# Residue replacements in a minibinder against septicolysin

The target was the bacterial protein septicolysin.

Target sequence: MKLAEALLDRANAQRAIEQLQERLKNVALVQEGEAPAEDPQQLLQSVEAAYERLKVLMQQINRTNSLTDVGGGETLTDLLARRDVLKKRHAFLHDFATTATPKKEKYQPGQVKYHSSVSVPEIRKMADRVAVEFREVEVKIQSINWSVDLME

Starting binder sequence: MDKKELKKDAKKVLKAYKEAEKYAEEAEETDDPEEAEKLNDKSLKALDKFFKLMLKLIEKYPEKQEEFAKIYSNLPNFTDEMSEILEEIEEEE

The predicted pose of the binder on its target:
């Protein structure tokens, strides 16, 4: 299977665990003289099977990420880390540019006026450069996820 | 496989990709940092929509999964490759 299919399967296993956990909790207690709406032993077996599948998928994905060469001496693990930090940097620079921009409200006599302590246009230019790199890295990761086979 | 539905779904994916490219190109052409920021934000949102729609397309049409995976592995050529697939579907009708 492709690495991208394994990533989808991992997400599905996580969601299945959450659904099974909720169903199991809903039948944990029953009224005296009544049977639970679903068999709690079957639900417990199902959630344990989903945990095992999740573990196997995580091990295979981590192995594949660590052993996939993406050029320039980087592994897919390295590229994913670079993407994740670019996302954090972009989010901060966008938020900071907004925070450093003075509000356009009318001032009343005696009101304290605020000014930017930084060049907001330069902060926005930094955010734009980060956004361009993030787009390039994300496109590359998605392309690799569909071209690389999951290592067993 | 419903070829009419496949064509409709593939066109949605192609539209989202073209929008992401259009906004990225417009962001590169402007010298205004505020305009560039707005256009890059639109580009990233369209790109996220494209990735979500493409994953749904691949899951929904397993008969075409290898073709779609191959196109997805070569995203710079996505517009041309997807257009070629759409043309092939129309010729089969």
């Amino acid at each position: 299977m492709k690495l991208a299919e394994a990533l989808l399967d991992r997400a599905n296993a996580q969601r299945a665990i959450e659904q099974l956990q909720e169903r199991l909790k809903n039948v944990a207690l029953v009224q005296e003289g009544e049977a639970p709406a679903e068999d709690p032993q079957q639900l417990l077996q199902s959630v344990e099977a989903a945990y095992e599948r999740l573990k196997v998928l995580m091990q295979q994905i981590n192995r594949t990420n660590s052993l996939t060469d993406v050029g320039g001496g980087e592994t897919l693990t390295d590229l994913l880390a670079r993407r994740d930090v670019l996302k954090k940097r972009h989010a901060f620079l966008h938020d900071f540019a907004t925070t450093a921009t003075p509000k356009k409200e009318k001032y009343q006599p005696g009101q304290v006026k605020y000014h930017s302590s930084v060049s907001v246009p330069e902060i926005r230019k930094m955010a734009d450069r980060v956004a361009v790199e993030f787009r390039e890295v994300e496109v590359k990761i998605q392309s690799i996820n569909w071209s690389v086979d999951l290592m067993e | 496989m419903d070829k009419k539905e496949l064509k409709k779904d593939a066109k949605k994916v192609l539209k989202a990709y073209k929008e992401a490219e259009k906004y990225a190109e417009e962001a590169e052409e402007t010298d205004d940092p505020e305009e560039a920021e707005k256009l890059n934000d639109k580009s990233l949102k369209a790109l996220d929509k494209f990735f979500k729609l493409m994953l749904k397309l691949i899951e929904k049409y397993p008969e075409k999964q290898e073709e779609f995976a191959k196109i997805y592995s070569n995203l710079p050529n996505f517009t041309d490759e997807m257009s070629e697939i759409l043309e092939e579907i129309e010729e089969e009708e």

All structures and binding effects reported here came from computational prediction, and none was measured in a laboratory.

Step 1. The replacement Ala36Asn, in helix 2 of the binder, was predicted to be strongly deleterious, and the starting design remained the parent. Ala36 had lain at the edge of contact with target Asp128. The variant could not be placed reliably on the target, so the contacts of Asn36 were unknown. One possible explanation is that the larger amide side chain did not fit where a methyl group had been.

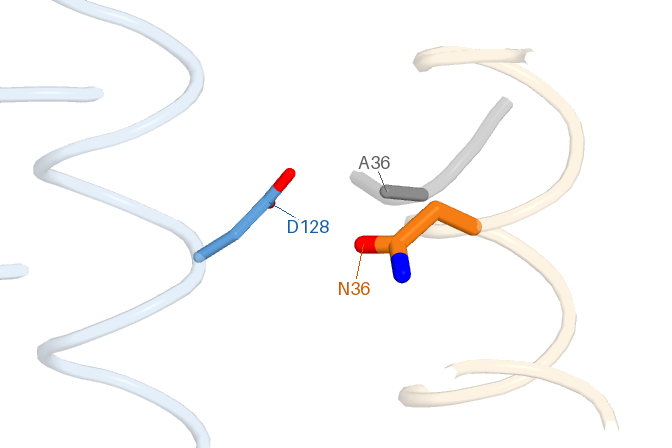
Ala36Asn beside target Asp128, with the old side chain in gray, the new one in orange and the target residue in blue. Dashes in these pictures mark polar contacts in a single prediction; some don't hold up in repeat predictions, and the text doesn't count them.

Step 2. Glu37Arg, also in helix 2, was predicted to impair binding severely and was discarded. In the parent, Glu37 lay against target His94 and Arg124, forming a hydrogen bond with the histidine and a salt bridge with the arginine. No dependable binding mode emerged for the variant. Reversing the charge would remove the salt bridge and set two positive groups side by side, which probably accounted for the loss.

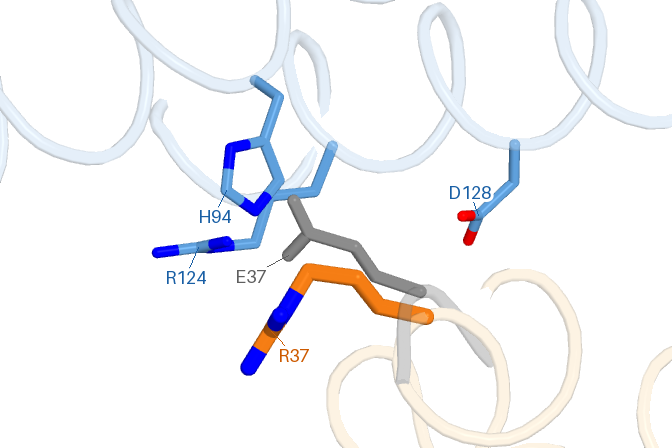
Glu37Arg with target His94, Arg124 and Asp128.

Step 3. Ser43Arg and Glu59Asp were introduced together in helix 2. Predicted binding was greatly reduced, and neither was kept. Binder Ser43 had formed a hydrogen bond with target Arg135, while Glu59 had only grazed target Leu8. The position of the variant on the target was uncertain. A bulky, positive arginine facing Arg135 was the more obvious suspect, but the effects of the two replacements could not be separated.

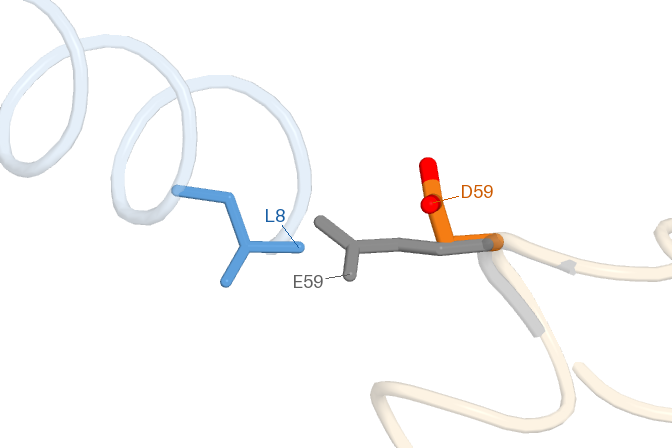
Glu59Asp near target Leu8, with the variant superimposed on the pose of the parent.

Step 4. With Leu47Phe in helix 2, predicted binding was reduced, and the parent was retained. Binder Leu47 had rested against target Arg135 and Val139, where a leucine can cover both the valine and the aliphatic part of the arginine. The variant gave no trustworthy complex. Phenylalanine is also hydrophobic, so the difficulty may have been the size and flat shape of its ring.

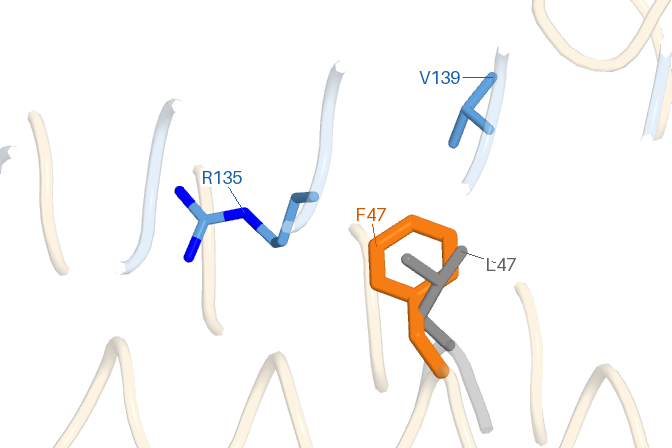
Leu47Phe with target Arg135 and Val139.

Step 5. Phe51Gln, one turn further along helix 2, was predicted to be highly deleterious and was not adopted. The ring of Phe51 had lain across target Glu138, Val139 and Gln142. How the glutamine variant would sit on the target remained unresolved. Although two of these target residues are polar, their side chains have nonpolar stems, and a flexible amide probably covered that surface much less well than a broad aromatic ring.

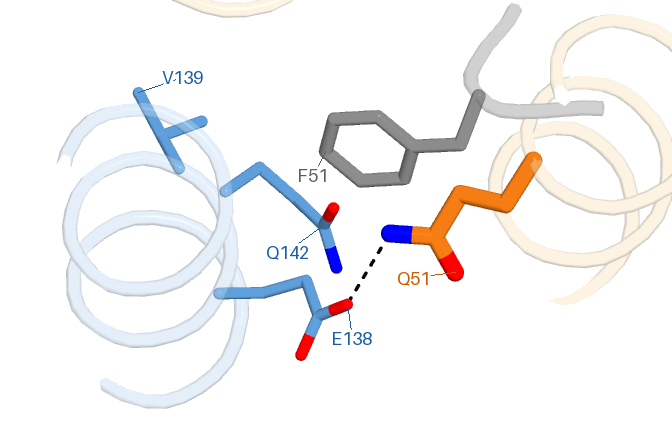
Phe51Gln with target Glu138, Val139 and Gln142.

Step 6. Leu44Phe in helix 2 was predicted to impair binding markedly, leaving the parent unchanged. Binder Leu44 had been in contact with target Phe134 and Arg135. Although a neighboring phenylalanine might seem to invite aromatic stacking, the variant had no well-defined placement. The rigid ring may have been unable to adapt to the space between the helices.

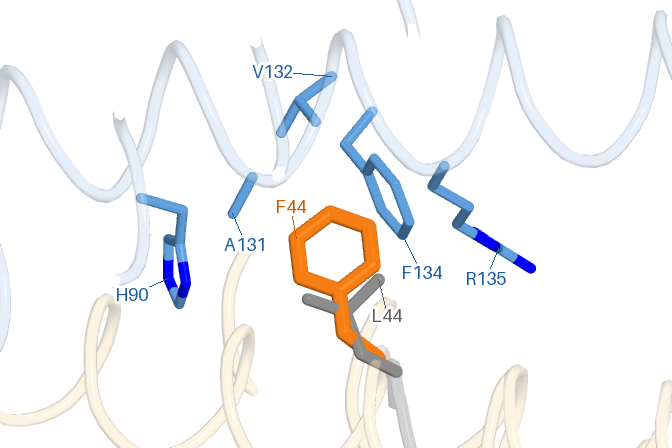
Leu44Phe among target His90, Ala131, Val132, Phe134 and Arg135.

Step 7. The replacement Tyr17Phe, in helix 1 of the binder, was predicted to be beneficial, and this variant became the parent. Neither side chain made a persistent contact with the target. Elsewhere, a backbone hydrogen bond between binder Ser73 and target Ser143 was lost, so the contacts did not explain the gain. Removing the hydroxyl group may have suited the packing of the binder's own helices.

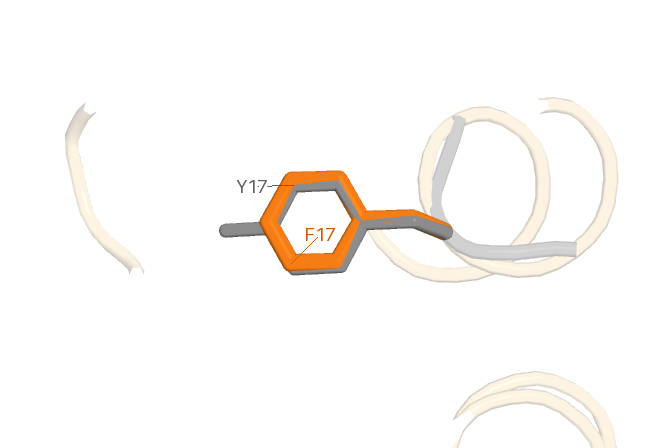
Tyr17Phe in the binder, with no target residue close enough to be drawn.

Step 8. Predicted binding was improved by Ala69Lys in helix 3, which was carried forward. Ala69 had touched target Trp146. Lys69 preserved that contact and added a salt bridge with target Glu5, while binder Gln65 lost its hydrogen bond to the same glutamate. Lysine appeared well suited to the site because its methylene chain can lie along a tryptophan ring while its charged tip reaches an acid. The exchange of a neutral partner for a charged one at Glu5 plausibly produced the gain.

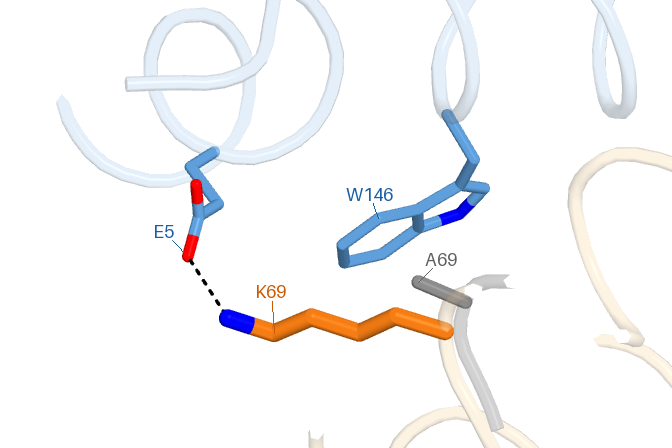
Ala69Lys with target Glu5 and Trp146.

Step 9. Tyr72Met, in helix 3, was predicted to be neutral and was not retained. Binder Tyr72 had contacted target Gln142 and Trp146 and had formed a hydrogen bond with the glutamine. Met72 kept only the contact with Trp146, and binder Glu37 gained packing against target Arg124. The result suggested that the tyrosine's hydrogen bond was dispensable, at least while a nonpolar side chain still covered the tryptophan.

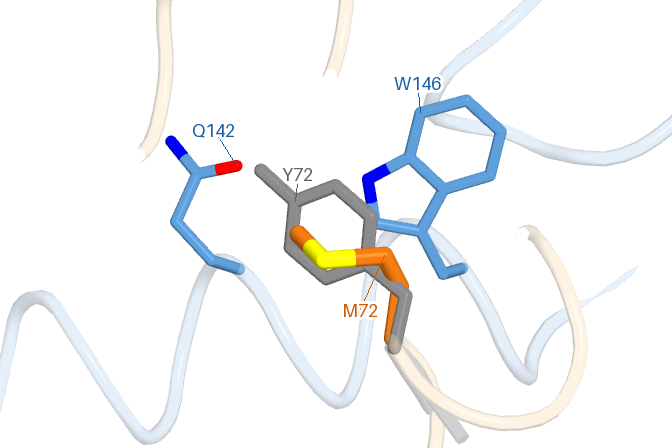
Tyr72Met with target Gln142 and Trp146.

Step 10. Phe51Leu was predicted to be strongly deleterious, and the parent was kept. Leu51 contacted target Glu138 and Gln142, as Phe51 did in this parent. Binder Leu44 even gained a contact with target Ala131, and binder Leu47 gained one with target Glu138. The pattern of contacts therefore did not account for the loss. Taken with Phe51Gln, the result implied that hydrophobicity alone was insufficient and that the area or shape of the ring mattered.

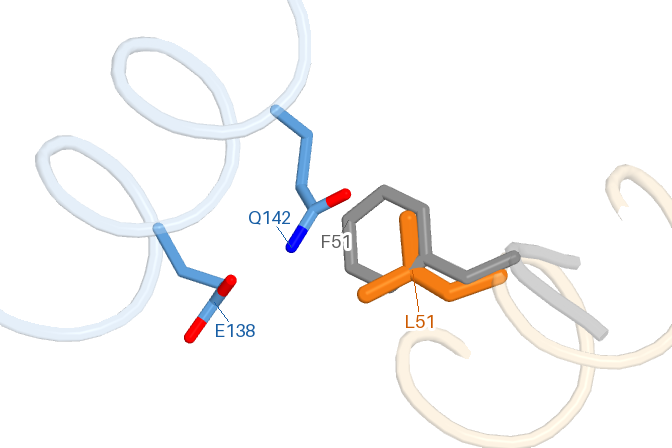
Phe51Leu with target Glu138 and Gln142.

Step 11. Predicted binding was essentially unchanged by Ala36Ser, and the replacement was not adopted at this step. Where alanine had made only marginal contact with target Asp128, the serine hydroxyl formed a hydrogen bond with it. Binder Pro33 meanwhile lost its contact with target Lys125. The new bond may have been offset by that loss or by the cost of removing water from the polar groups. The contrast with Ala36Asn suggested that this position accepted a polar residue provided it was small.

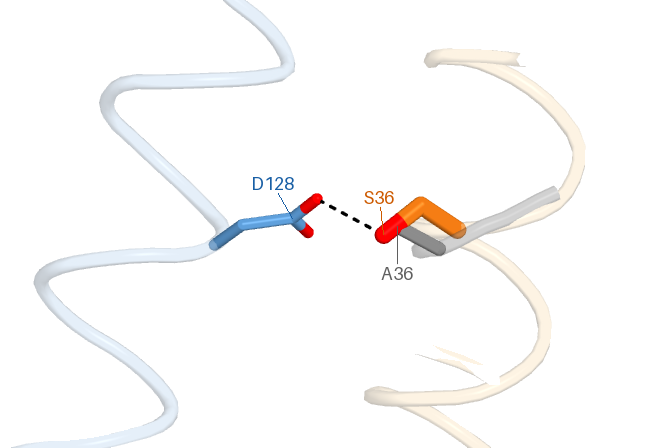
Ala36Ser beside target Asp128.

Step 12. Leu47Ile was predicted to impair binding and was set aside. Ile47 retained the leucine's contact with target Val139 but not that with Arg135. Ala24, in helix 1 of the binder, also lost contact with Arg135. Isoleucine has the same volume as leucine but branches closer to the backbone, which probably left the arginine less well covered. Together with Leu47Phe, this pointed to a preference for the particular shape of leucine.

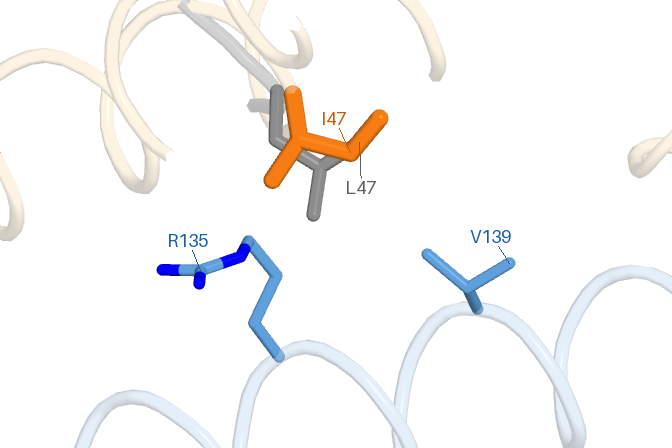
Leu47Ile with target Arg135 and Val139.

Step 13. Asp41Val and Glu59Gln, made together in helix 2, were predicted to improve binding, and both entered the parent. Binder Asp41 had formed a hydrogen bond with target His94, whereas Val41 only brushed His90 and His94. Glu59 had no stable target contact in the parent, and Gln59 made slight contact with target Leu8. Binder Glu37 gained packing against target Arg124. Each replacement removed a negative charge at the edge of the interface, which may have lowered the cost of shedding water there, and valine also added nonpolar surface near the histidines. Neither was tested alone, so the gain could not be assigned to one of them.

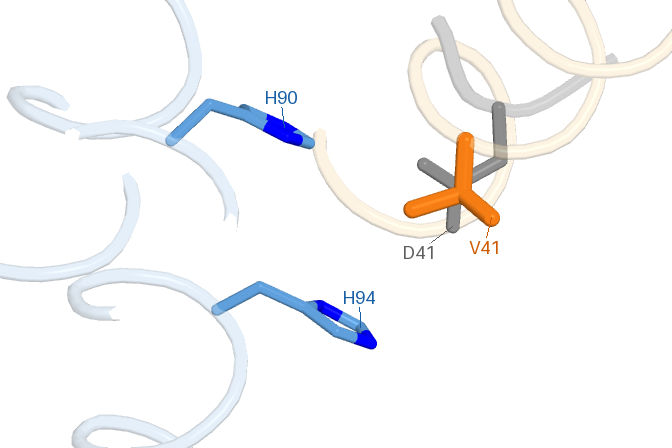
Asp41Val with target His90 and His94.

Step 14. Ala36Ser and Leu44Met in helix 2 were combined with Ile89Leu in helix 4. The combination was predicted to be beneficial and became the parent. Ser36 again formed a hydrogen bond with target Asp128. Met44 kept the leucine's contacts with target Phe134 and Arg135 and also reached His90 and Ala131, while binder position 89 made no lasting target contact with either side chain. Binder Ser43 regained a hydrogen bond with Arg135, but binder Pro33 and Glu37 lost packing against target Lys125 and His94, respectively. A slender, flexible methionine may have filled space that the rigid phenylalanine of step 6 could not use. Ala36Ser alone had been neutral in an earlier parent, but the other two replacements were never isolated, so the source of the gain remained open.

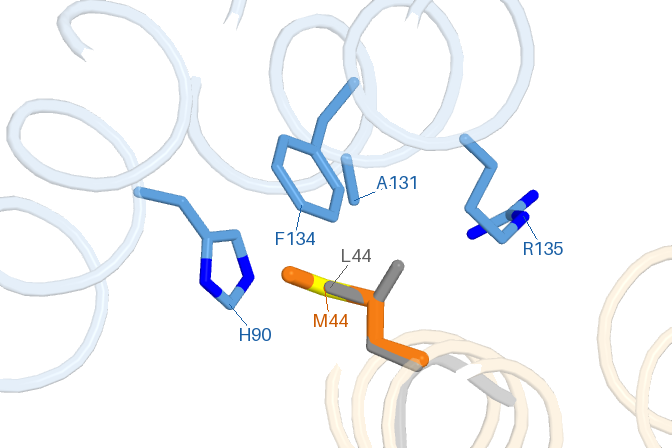
Leu44Met with target His90, Ala131, Phe134 and Arg135.

Step 15. Phe51Met was predicted to be deleterious and was not kept. Met51 preserved the ring's contacts with target Glu138 and Gln142 but lost that with Val139. Nearby, binder Leu47 gained contact with Glu138, and binder Tyr72 gained packing and a hydrogen bond with Gln142. Binder Leu75 lost its contact with Gln142, and the backbone hydrogen bonds joining binder Ser73 to target Ser147 and binder Leu75 to target Ser143 disappeared. These shifts suggested that the ring helped to set the position of the neighboring parts of the binder. Like glutamine and leucine, methionine was an inadequate substitute in the predictions.

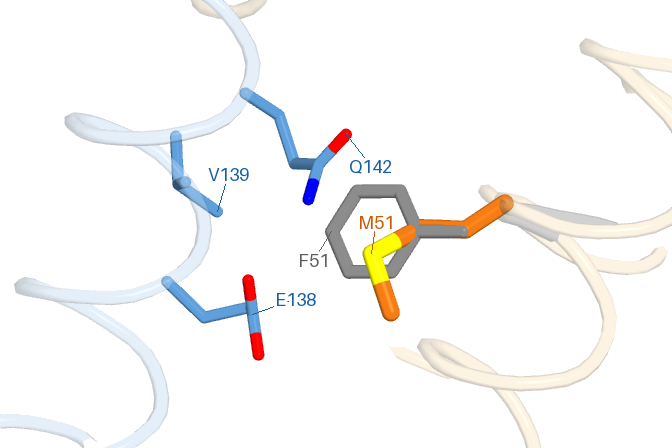
Phe51Met with target Glu138, Val139 and Gln142.

The best design was the parent established in step 14, carrying Tyr17Phe, Ala36Ser, Asp41Val, Leu44Met, Glu59Gln, Ala69Lys and Ile89Leu. Its predicted binding was greatly improved over that of the starting design, and its interface was modelled with confidence.

Final binder sequence: MDKKELKKDAKKVLKAFKEAEKYAEEAEETDDPEESEKLNVKSMKALDKFFKLMLKLIQKYPEKQEEFKKIYSNLPNFTDEMSEILEELEEEE

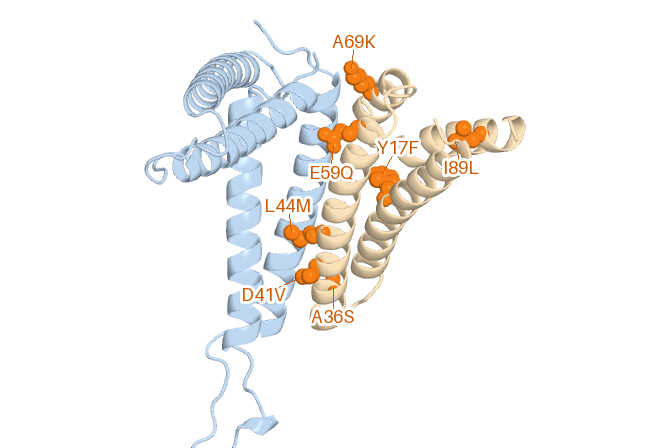
The final complex, with the target in pale blue, the binder in pale orange and the side chains that differ from the starting design as orange spheres.

Overall, the predictions favored a binder whose helix 2 lay along the target helix running from Pro121 to Ser147. At one end they favored polar partners: an acidic residue at binder position 37 for target Arg124 and His94, and a small alanine or serine at position 36 beside Asp128. Binder Asn40 and Ser43, as modelled, supplied hydrogen bonds in this region, both to Arg135 and the asparagine also to Asp128. In the middle, the favored side chains were nonpolar and specific in shape: methionine or leucine at position 44 against target Phe134 and Arg135, leucine at 47 against Arg135 and Val139, and phenylalanine at 51 across Glu138, Val139 and Gln142.

At the other end, target Trp146 was covered by binder Leu55, Ile58, Lys69, Tyr72 and Ser73. Lysine was favored at position 69, where it also paired with target Glu5, and position 72 tolerated methionine. Phenylalanine was preferred at binder position 17, away from the interface, and uncharged residues at 41 and 59 were favored as a pair. The predictions argued against asparagine at 36, arginine at 37, phenylalanine at 44 or 47, isoleucine at 47, and every tested substitute for the ring at 51. Arginine at 43 was also suspect, although it was examined only alongside another replacement.